The target is an NAD(P)/FAD-dependent oxidoreductase from Microbacterium.

Target sequence: MSVTSVLVAGAGPRGFAASTAFARRGLEVALVERGRERPGDGELEPGGDVRLELTLVGAVDVDSHVEAELSNGRVENYDAIVIADGRAAEQVAAGASSHRVFVLGDADDIEALADRVIRGGAQSPR

Starting nanobody, numbered sequentially along the chain: QVQLQESGGGLVQPGGSLRLSCAASGLVDSIFATGWFRQAPGKEREFVAMILMKIGMADYADSVKGRFTISRDNGKNTVYLQMDSLKPEDTAVYYCAAALEYTDDYSDPDNYDSWGQGTQVTVSS

The predicted pose of the binder on its target:
Amino acid sequence: MSVTSVLVAGAGPRGFAASTAFARRGLEVALVERGRERPGDGELEPGGDVRLELTLVGAVDVDSHVEAELSNGRVENYDAIVIADGRAAEQVAAGASSHRVFVLGDADDIEALADRVIRGGAQSPR
Amino acid sequence: QVQLQESGGGLVQPGGSLRLSCAASGLVDSIFATGWFRQAPGKEREFVAMILMKIGMADYADSVKGRFTISRDNGKNTVYLQMDSLKPEDTAVYYCAAALEYTDDYSDPDNYDSWGQGTQVTVSS
Repeated sequence: MSVTSVLVAGAGPRGFAASTAFARRGLEVALVERGRERPGDGELEPGGDVRLELTLVGAVDVDSHVEAELSNGRVENYDAIVIADGRAAEQVAAGASSHRVFVLGDADDIEALADRVIRGGAQSPR
Repeated sequence: QVQLQESGGGLVQPGGSLRLSCAASGLVDSIFATGWFRQAPGKEREFVAMILMKIGMADYADSVKGRFTISRDNGKNTVYLQMDSLKPEDTAVYYCAAALEYTDDYSDPDNYDSWGQGTQVTVSS
């Protein structure tokens, strides 16, 4: 299974940059942001979707994908989740890391993260 | 409105097990998360576990992780707390609670809108 869709939680400068890196690699990107203002000039690549006043509440890795519950009560499916709003993985995914849930920290290399996200979904499921 | 009723408390020896139930009635589909809290005599109410009702994501206090398991039934009307490897320090009144809105911190009792009456758990030799 290859990664084709990704949810990025948090649209600060690094979350937006990560979303752009994913879009350049051909992924469908959804970017959710707690605030009311669109980040940047809206230069996210075609196929990107910036959704304001929305945050990731929790996620469960169900092997074939991640079920993501959003603050509006909707449950959406993604191949991967990137947490870029300062929260640790256990605050969102019940303390368990999965090969589909990633954290973008302040010191992380965004291009390397994007490569890991894509490779993580290419591994054989167990 | 949502009403909650706990059951399953009792007296058990150290190392034993108990299963608590939290039955919800009323507007049960409005529950975002169900939590378990506990309060020992002279102490503040503390977080034990929570579960997101739609996707089943669960989280636990460090002191119970690996020993307690929160779950829900198919109808999502009842939430369970399976308590294994019980210790004397687990002795408390256990409360279930329902959060009806999103919050950043489901470990904070102030973010829960409805509470049960509590059930006593006593772990003693």

The structures here are computer models, and every effect on binding is predicted from them rather than measured.

What happens when the binder's CDR2 takes the edit M57R? Predicted binding is weaker. Met57 lies against the target's Gly58, Val60, Ala93 and Ala94, and with arginine the model finds no reliable placement for the binder. That small, nonpolar patch probably offers nothing to compensate a charge. The starting design remains the template.

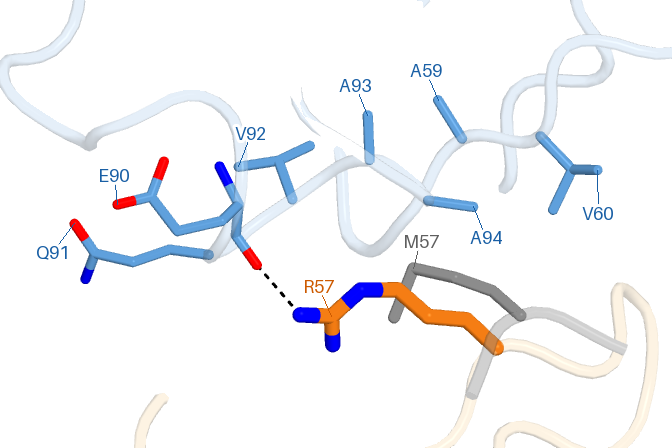
M57R beside target Val60, Ala93 and Ala94, with the old side chain in gray, the new one in orange and target residues in blue. Here and below, any dashes link polar atoms that lie close in one sampled model; the text goes by what most predictions agree on, which may be fewer bonds.

How does Y102M, in CDR3, fare? It is predicted to be very harmful. The binder's Tyr102 hydrogen-bonds to the target's Arg34 and rests on Thr55, Val57 and Ser71. Methionine has neither the flat ring nor the hydroxyl, which may be why the modelled complex becomes uncertain.

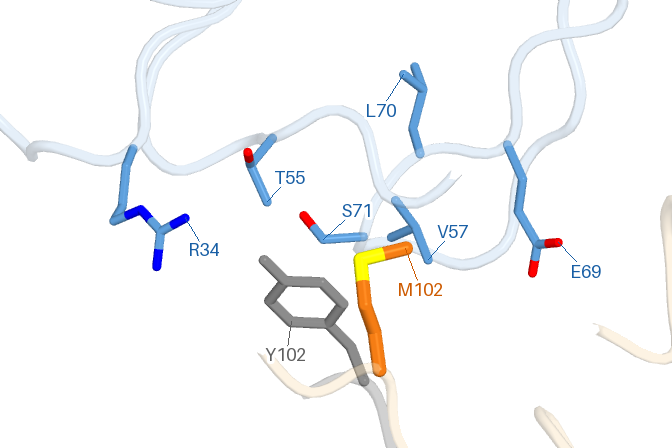
Y102M, overlaid on the template's pose, near target Arg34, Thr55, Val57 and Ser71.

What about F32V in CDR1 together with T103S in CDR3? This design is predicted to bind far better and becomes the template. The binder's Phe32 lay on the target's Glu69 and Gly73, whereas Val32 makes no lasting contact, and neither does the old or new residue at 103. Instead, the binder's Tyr102 now reaches Glu69 and Gly73 and hydrogen-bonds to Glu69. Removing the phenyl ring may have made room for it, although the two edits were not tried separately.

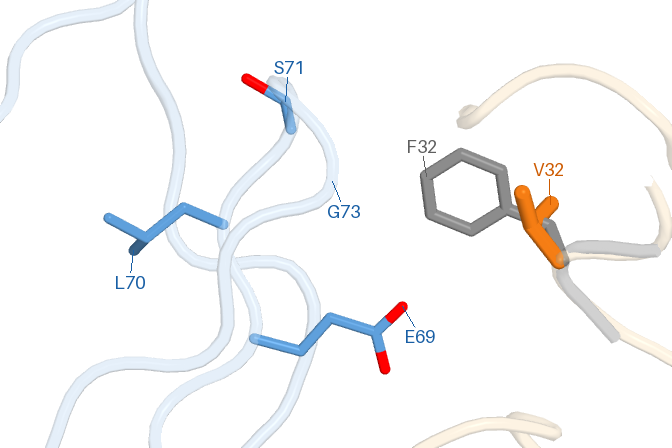
F32V beside target Glu69, Ser71 and Gly73.

What follows from K54R and I55K, side by side in CDR2? The predicted effect is strongly negative, and the binder has no dependable pose. Its Lys54 lay along the target's Glu69 and Val75 and hydrogen-bonded to the Gly73 backbone, while Ile55 covered Gly58, Ala59, Val60, Glu69 and Val75. Even with a glutamate nearby, lysine seems a poor match for this mostly nonpolar strand surface, but the arginine may share the blame.

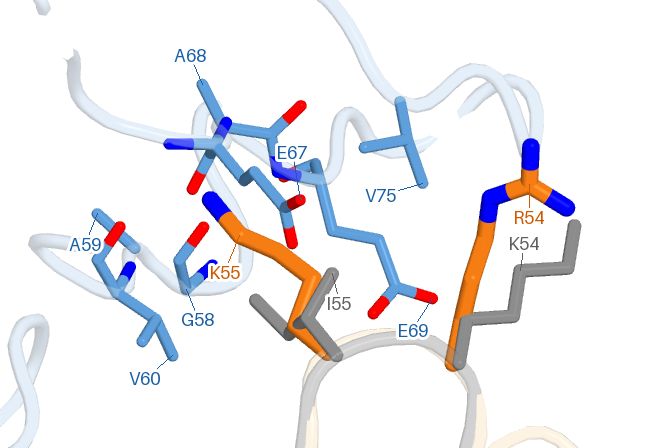
K54R and I55K, overlaid on the template's pose, near target Val60, Glu69 and Val75.

Where do D59G in CDR2 and Y102I in CDR3 lead? Predicted binding is much weaker, with no trustworthy arrangement of the chains. The binder's Asp59 only grazed the target's Glu90, but Tyr102 sat on Val57, Glu69, Ser71 and Gly73 and hydrogen-bonded to Glu69. Losing the tyrosine is the likelier cause, given the methionine result, though glycine could also loosen CDR2.

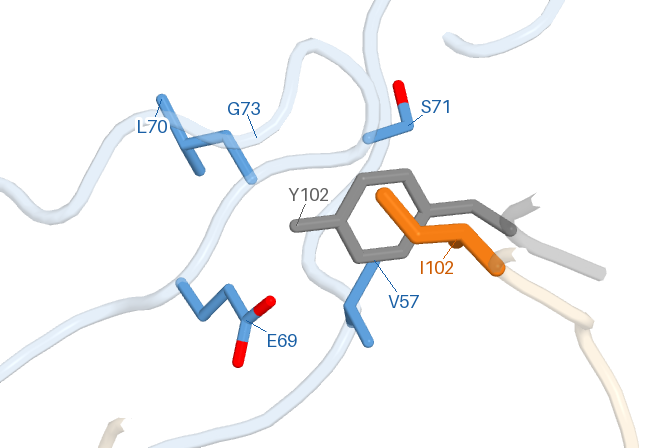
Y102I among target Val57, Glu69, Ser71 and Gly73.

What do M57I in CDR2 and D110E in CDR3 do together? They are expected to hurt a great deal. The binder's Met57 spanned the target's Gly58 and Val60 on a strand and Val92, Ala93 and Ala94 in the helical region, while Asp110 had no steady partner. The new design cannot be placed with confidence. Shorter, branched isoleucine may fail to bridge that gap, but its effect cannot be separated from that of Glu110.

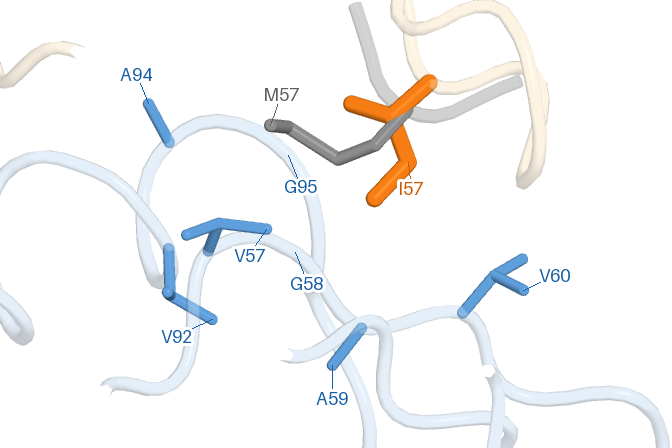
M57I near target Gly58, Val60, Val92 and Ala94.

How does CDR2 take I55A with A58V? The design is predicted to bind far worse, and its pose is unresolved. Alanine removes most of the side chain that the binder's Ile55 laid across the target's strands, while valine adds bulk where the binder's Ala58 just brushed the target's Ala94. Lost packing at 55 is a plausible explanation, though either edit could contribute.

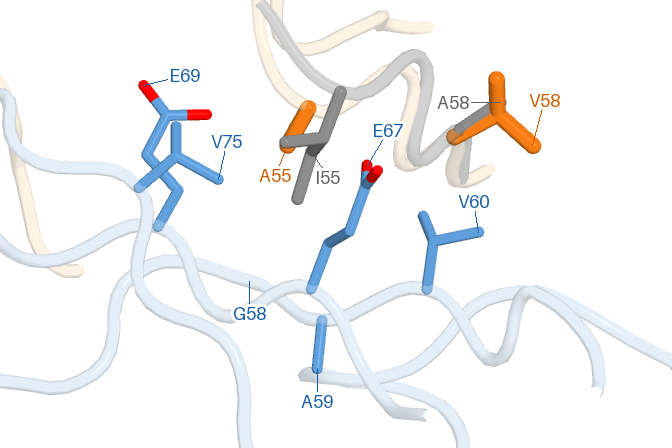
I55A and A58V, overlaid on the template's pose, near target Ala59, Val60 and Val75.

What comes of D104W in CDR3? It is predicted to be helpful, and the design becomes the template. The binder's Asp104 formed a salt bridge with the target's Arg34, and Trp104 instead lies against Thr55 and the helix residues Arg87, Ala88 and Gln91. Elsewhere, the binder's Met57 trades target Ala93 for Gly95, and its Leu52 leaves target Val57. The broad indole ring may bury enough surface to make up for the lost ion pair.

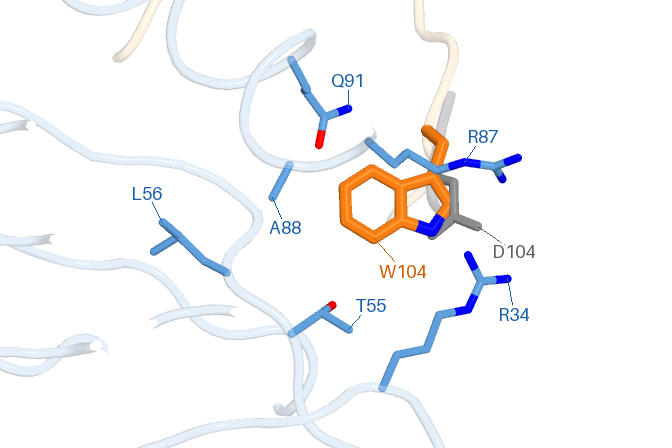
D104W among target Arg34, Thr55, Arg87, Ala88 and Gln91.

What is the effect of Y106F, further along CDR3? Predicted binding is weaker. The binder's Tyr106 only skimmed the target's Gln91, and Phe106 hydrogen-bonds to that residue through the backbone. The contacts do not explain the decline, and they show that a new hydrogen bond does not guarantee a better prediction.

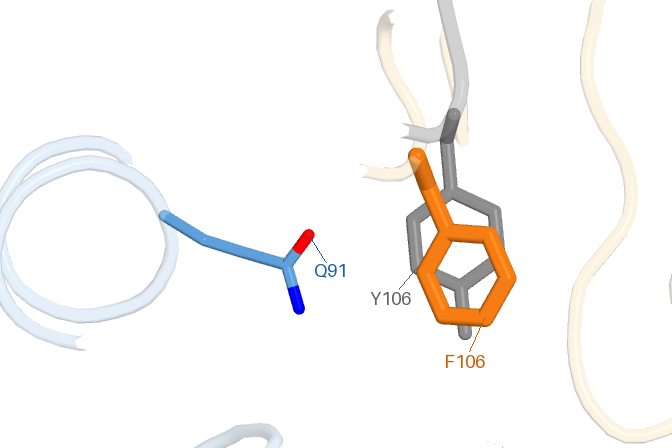
Y106F beside target Gln91.

And I55V, which trims a single carbon from CDR2? The predicted effect is large and negative. Where the binder's Ile55 covered the target's Gly58, Ala59, Val60, Glu69 and Val75, valine merely grazes Val75. Its neighbours let go too, with Lys54 losing target Val75 and Met57 losing target Val60. This lone edit suggests that isoleucine's full shape helps seat the whole loop.

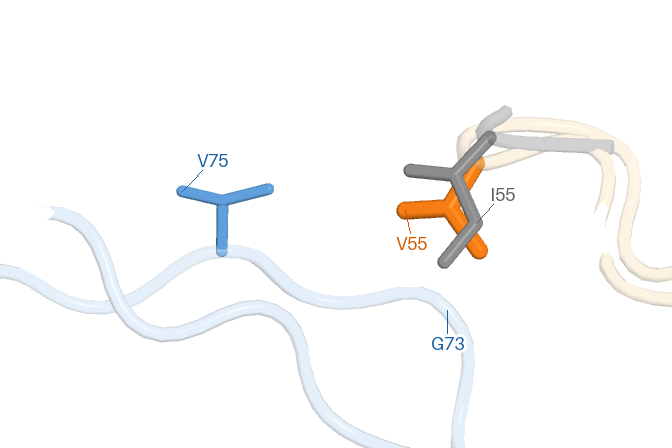
I55V near target Gly73 and Val75, with the old binder overlaid on the new pose.

How does Y106I turn out? It is predicted to be very harmful, leaving the binder without a well-defined position. The slight contact between the binder's Tyr106 and the target's Gln91 cannot account for this. Since phenylalanine also fell short, tyrosine's ring and hydroxyl may both support the shape of CDR3.

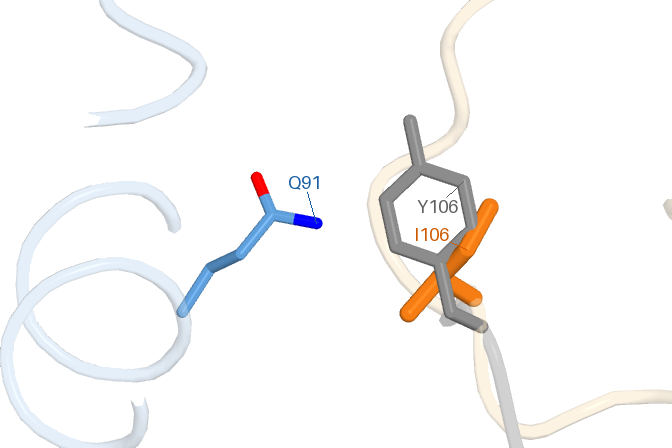
Y106I, overlaid on the template's pose, beside target Gln91.

What does D59L do in CDR2? The design is predicted to bind better and is carried forward as the template. The binder's Asp59 made only glancing contact with the target's Ala94, while Leu59 settles against both Ala94 and Gln91. A nonpolar side chain can probably cover this face of the helix without the cost of stripping water from a carboxylate.

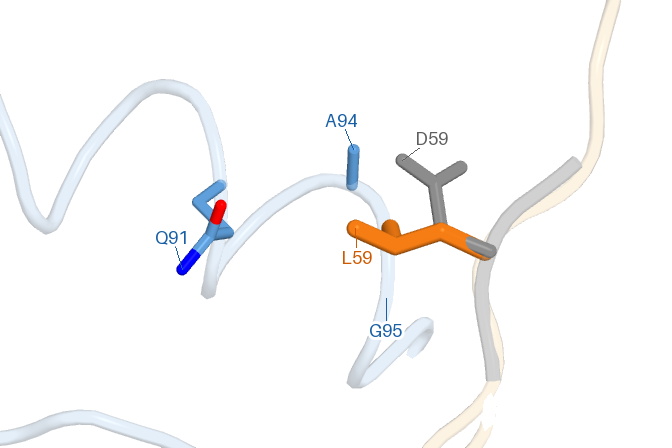
D59L beside target Gln91, Ala94 and Gly95.

What if S103T and W104D restore the starting residues in CDR3? Together they are predicted to be harmless, with no clear gain, so the template stays. The binder's Thr103 keeps the backbone hydrogen bond that Ser103 has by now formed with the target's Gln91. Asp104 gives up tryptophan's contacts with target Thr55 and Ala88, still touches Arg87 and regains the Arg34 salt bridge. In this setting, an ion pair and aromatic packing appear to be comparable options, although the edit at 103 could mask a difference.

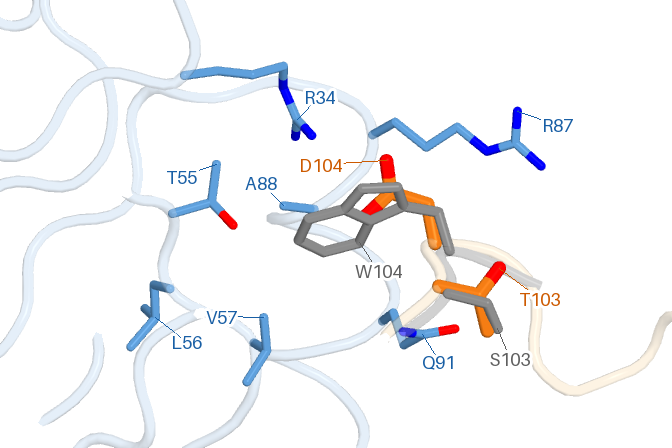
S103T and W104D near target Arg34, Thr55, Arg87 and Gln91.

What happens with Y102H? Predicted binding is far weaker, and the model cannot settle on a complex. Histidine is aromatic and can form hydrogen bonds, but it is shorter and more polar than the binder's Tyr102. It probably cannot both cover the target's Val57, Ser71 and Gly73 and reach Glu69.

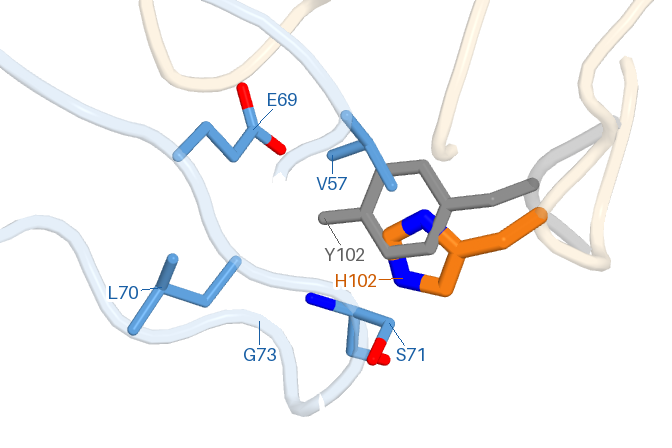
Y102H, overlaid on the template's pose, near target Val57, Glu69, Ser71 and Gly73.

How do I55N in CDR2 and Y106S in CDR3 fare? The pair is expected to hurt badly and yields no convincing pose. Asparagine puts a polar amide where the binder's Ile55 met the target's Val60 and Val75, and serine removes the Tyr106 ring, which now rests on target Gln91. Both positions were sensitive to single edits, so either could be responsible.

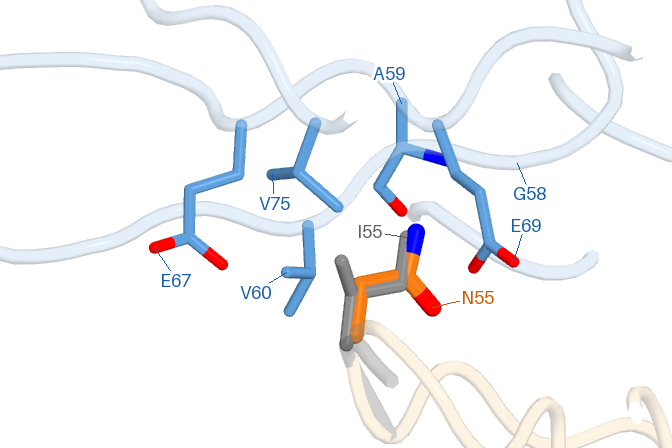
I55N, overlaid on the template's pose, near target Val60, Glu69 and Val75.

And what about Y102F, which removes only a hydroxyl? The design is predicted to bind worse. The binder's Phe102 keeps the target's Val57 and picks up Thr55, but loses Ser71, Gly73 and Glu69, including the hydrogen bond. The binder's Trp104 gains contact with target Arg34, and Tyr106 gains a backbone hydrogen bond to Gln91, yet these evidently do not compensate. The ring seems enough to preserve a pose, while the hydroxyl probably holds it toward Glu69.

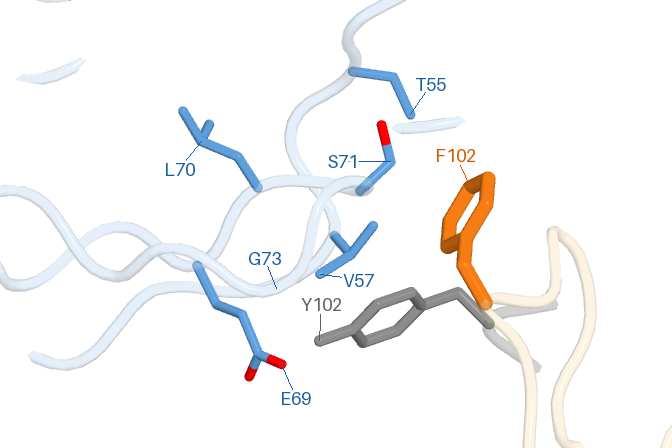
Y102F among target Thr55, Val57, Glu69 and Ser71.

The best design overall is therefore the template carrying F32V, D59L, T103S and D104W. It has a confidently modelled interface and is predicted to bind far better than the start.

Its sequence: QVQLQESGGGLVQPGGSLRLSCAASGLVDSIVATGWFRQAPGKEREFVAMILMKIGMALYADSVKGRFTISRDNGKNTVYLQMDSLKPEDTAVYYCAAALEYSWDYSDPDNYDSWGQGTQVTVSS

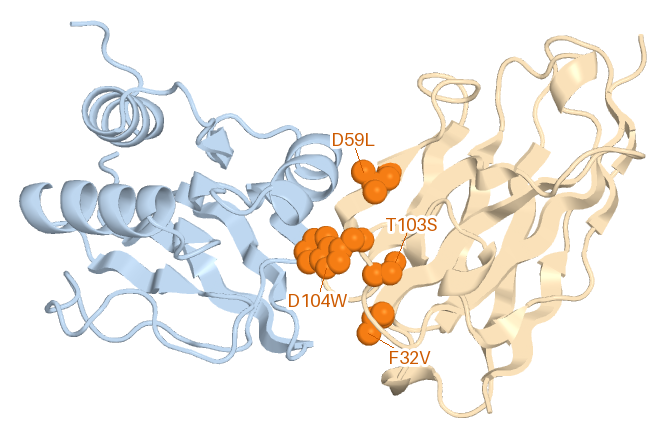
The final complex, with the target in pale blue, the binder in pale orange and side chains that differ from the start as orange spheres.

So what does this target want from a binder? On the target's strands, the predictions favor isoleucine at binder position 55 to cover Gly58 through Val60 and Val75, and tyrosine at 102 to lie on Val57 and hydrogen-bond to Glu69. Beside them, they favor keeping Lys54, which bonds to the target's Gly73 backbone, and flexible, uncharged Met57. A small side chain at 32 may leave Tyr102 the room it needs.

Along the target's helix, they favor leucine at binder position 59 against Gln91 and Ala94, and tyrosine at 106 against Gln91. There is more freedom at 103 and 104, where serine with a packing tryptophan does about as well as threonine with an aspartate paired to the target's Arg34. The predictions argue against putting charge on the nonpolar patch under CDR2, shortening Ile55, or replacing either tyrosine, even with a close chemical relative.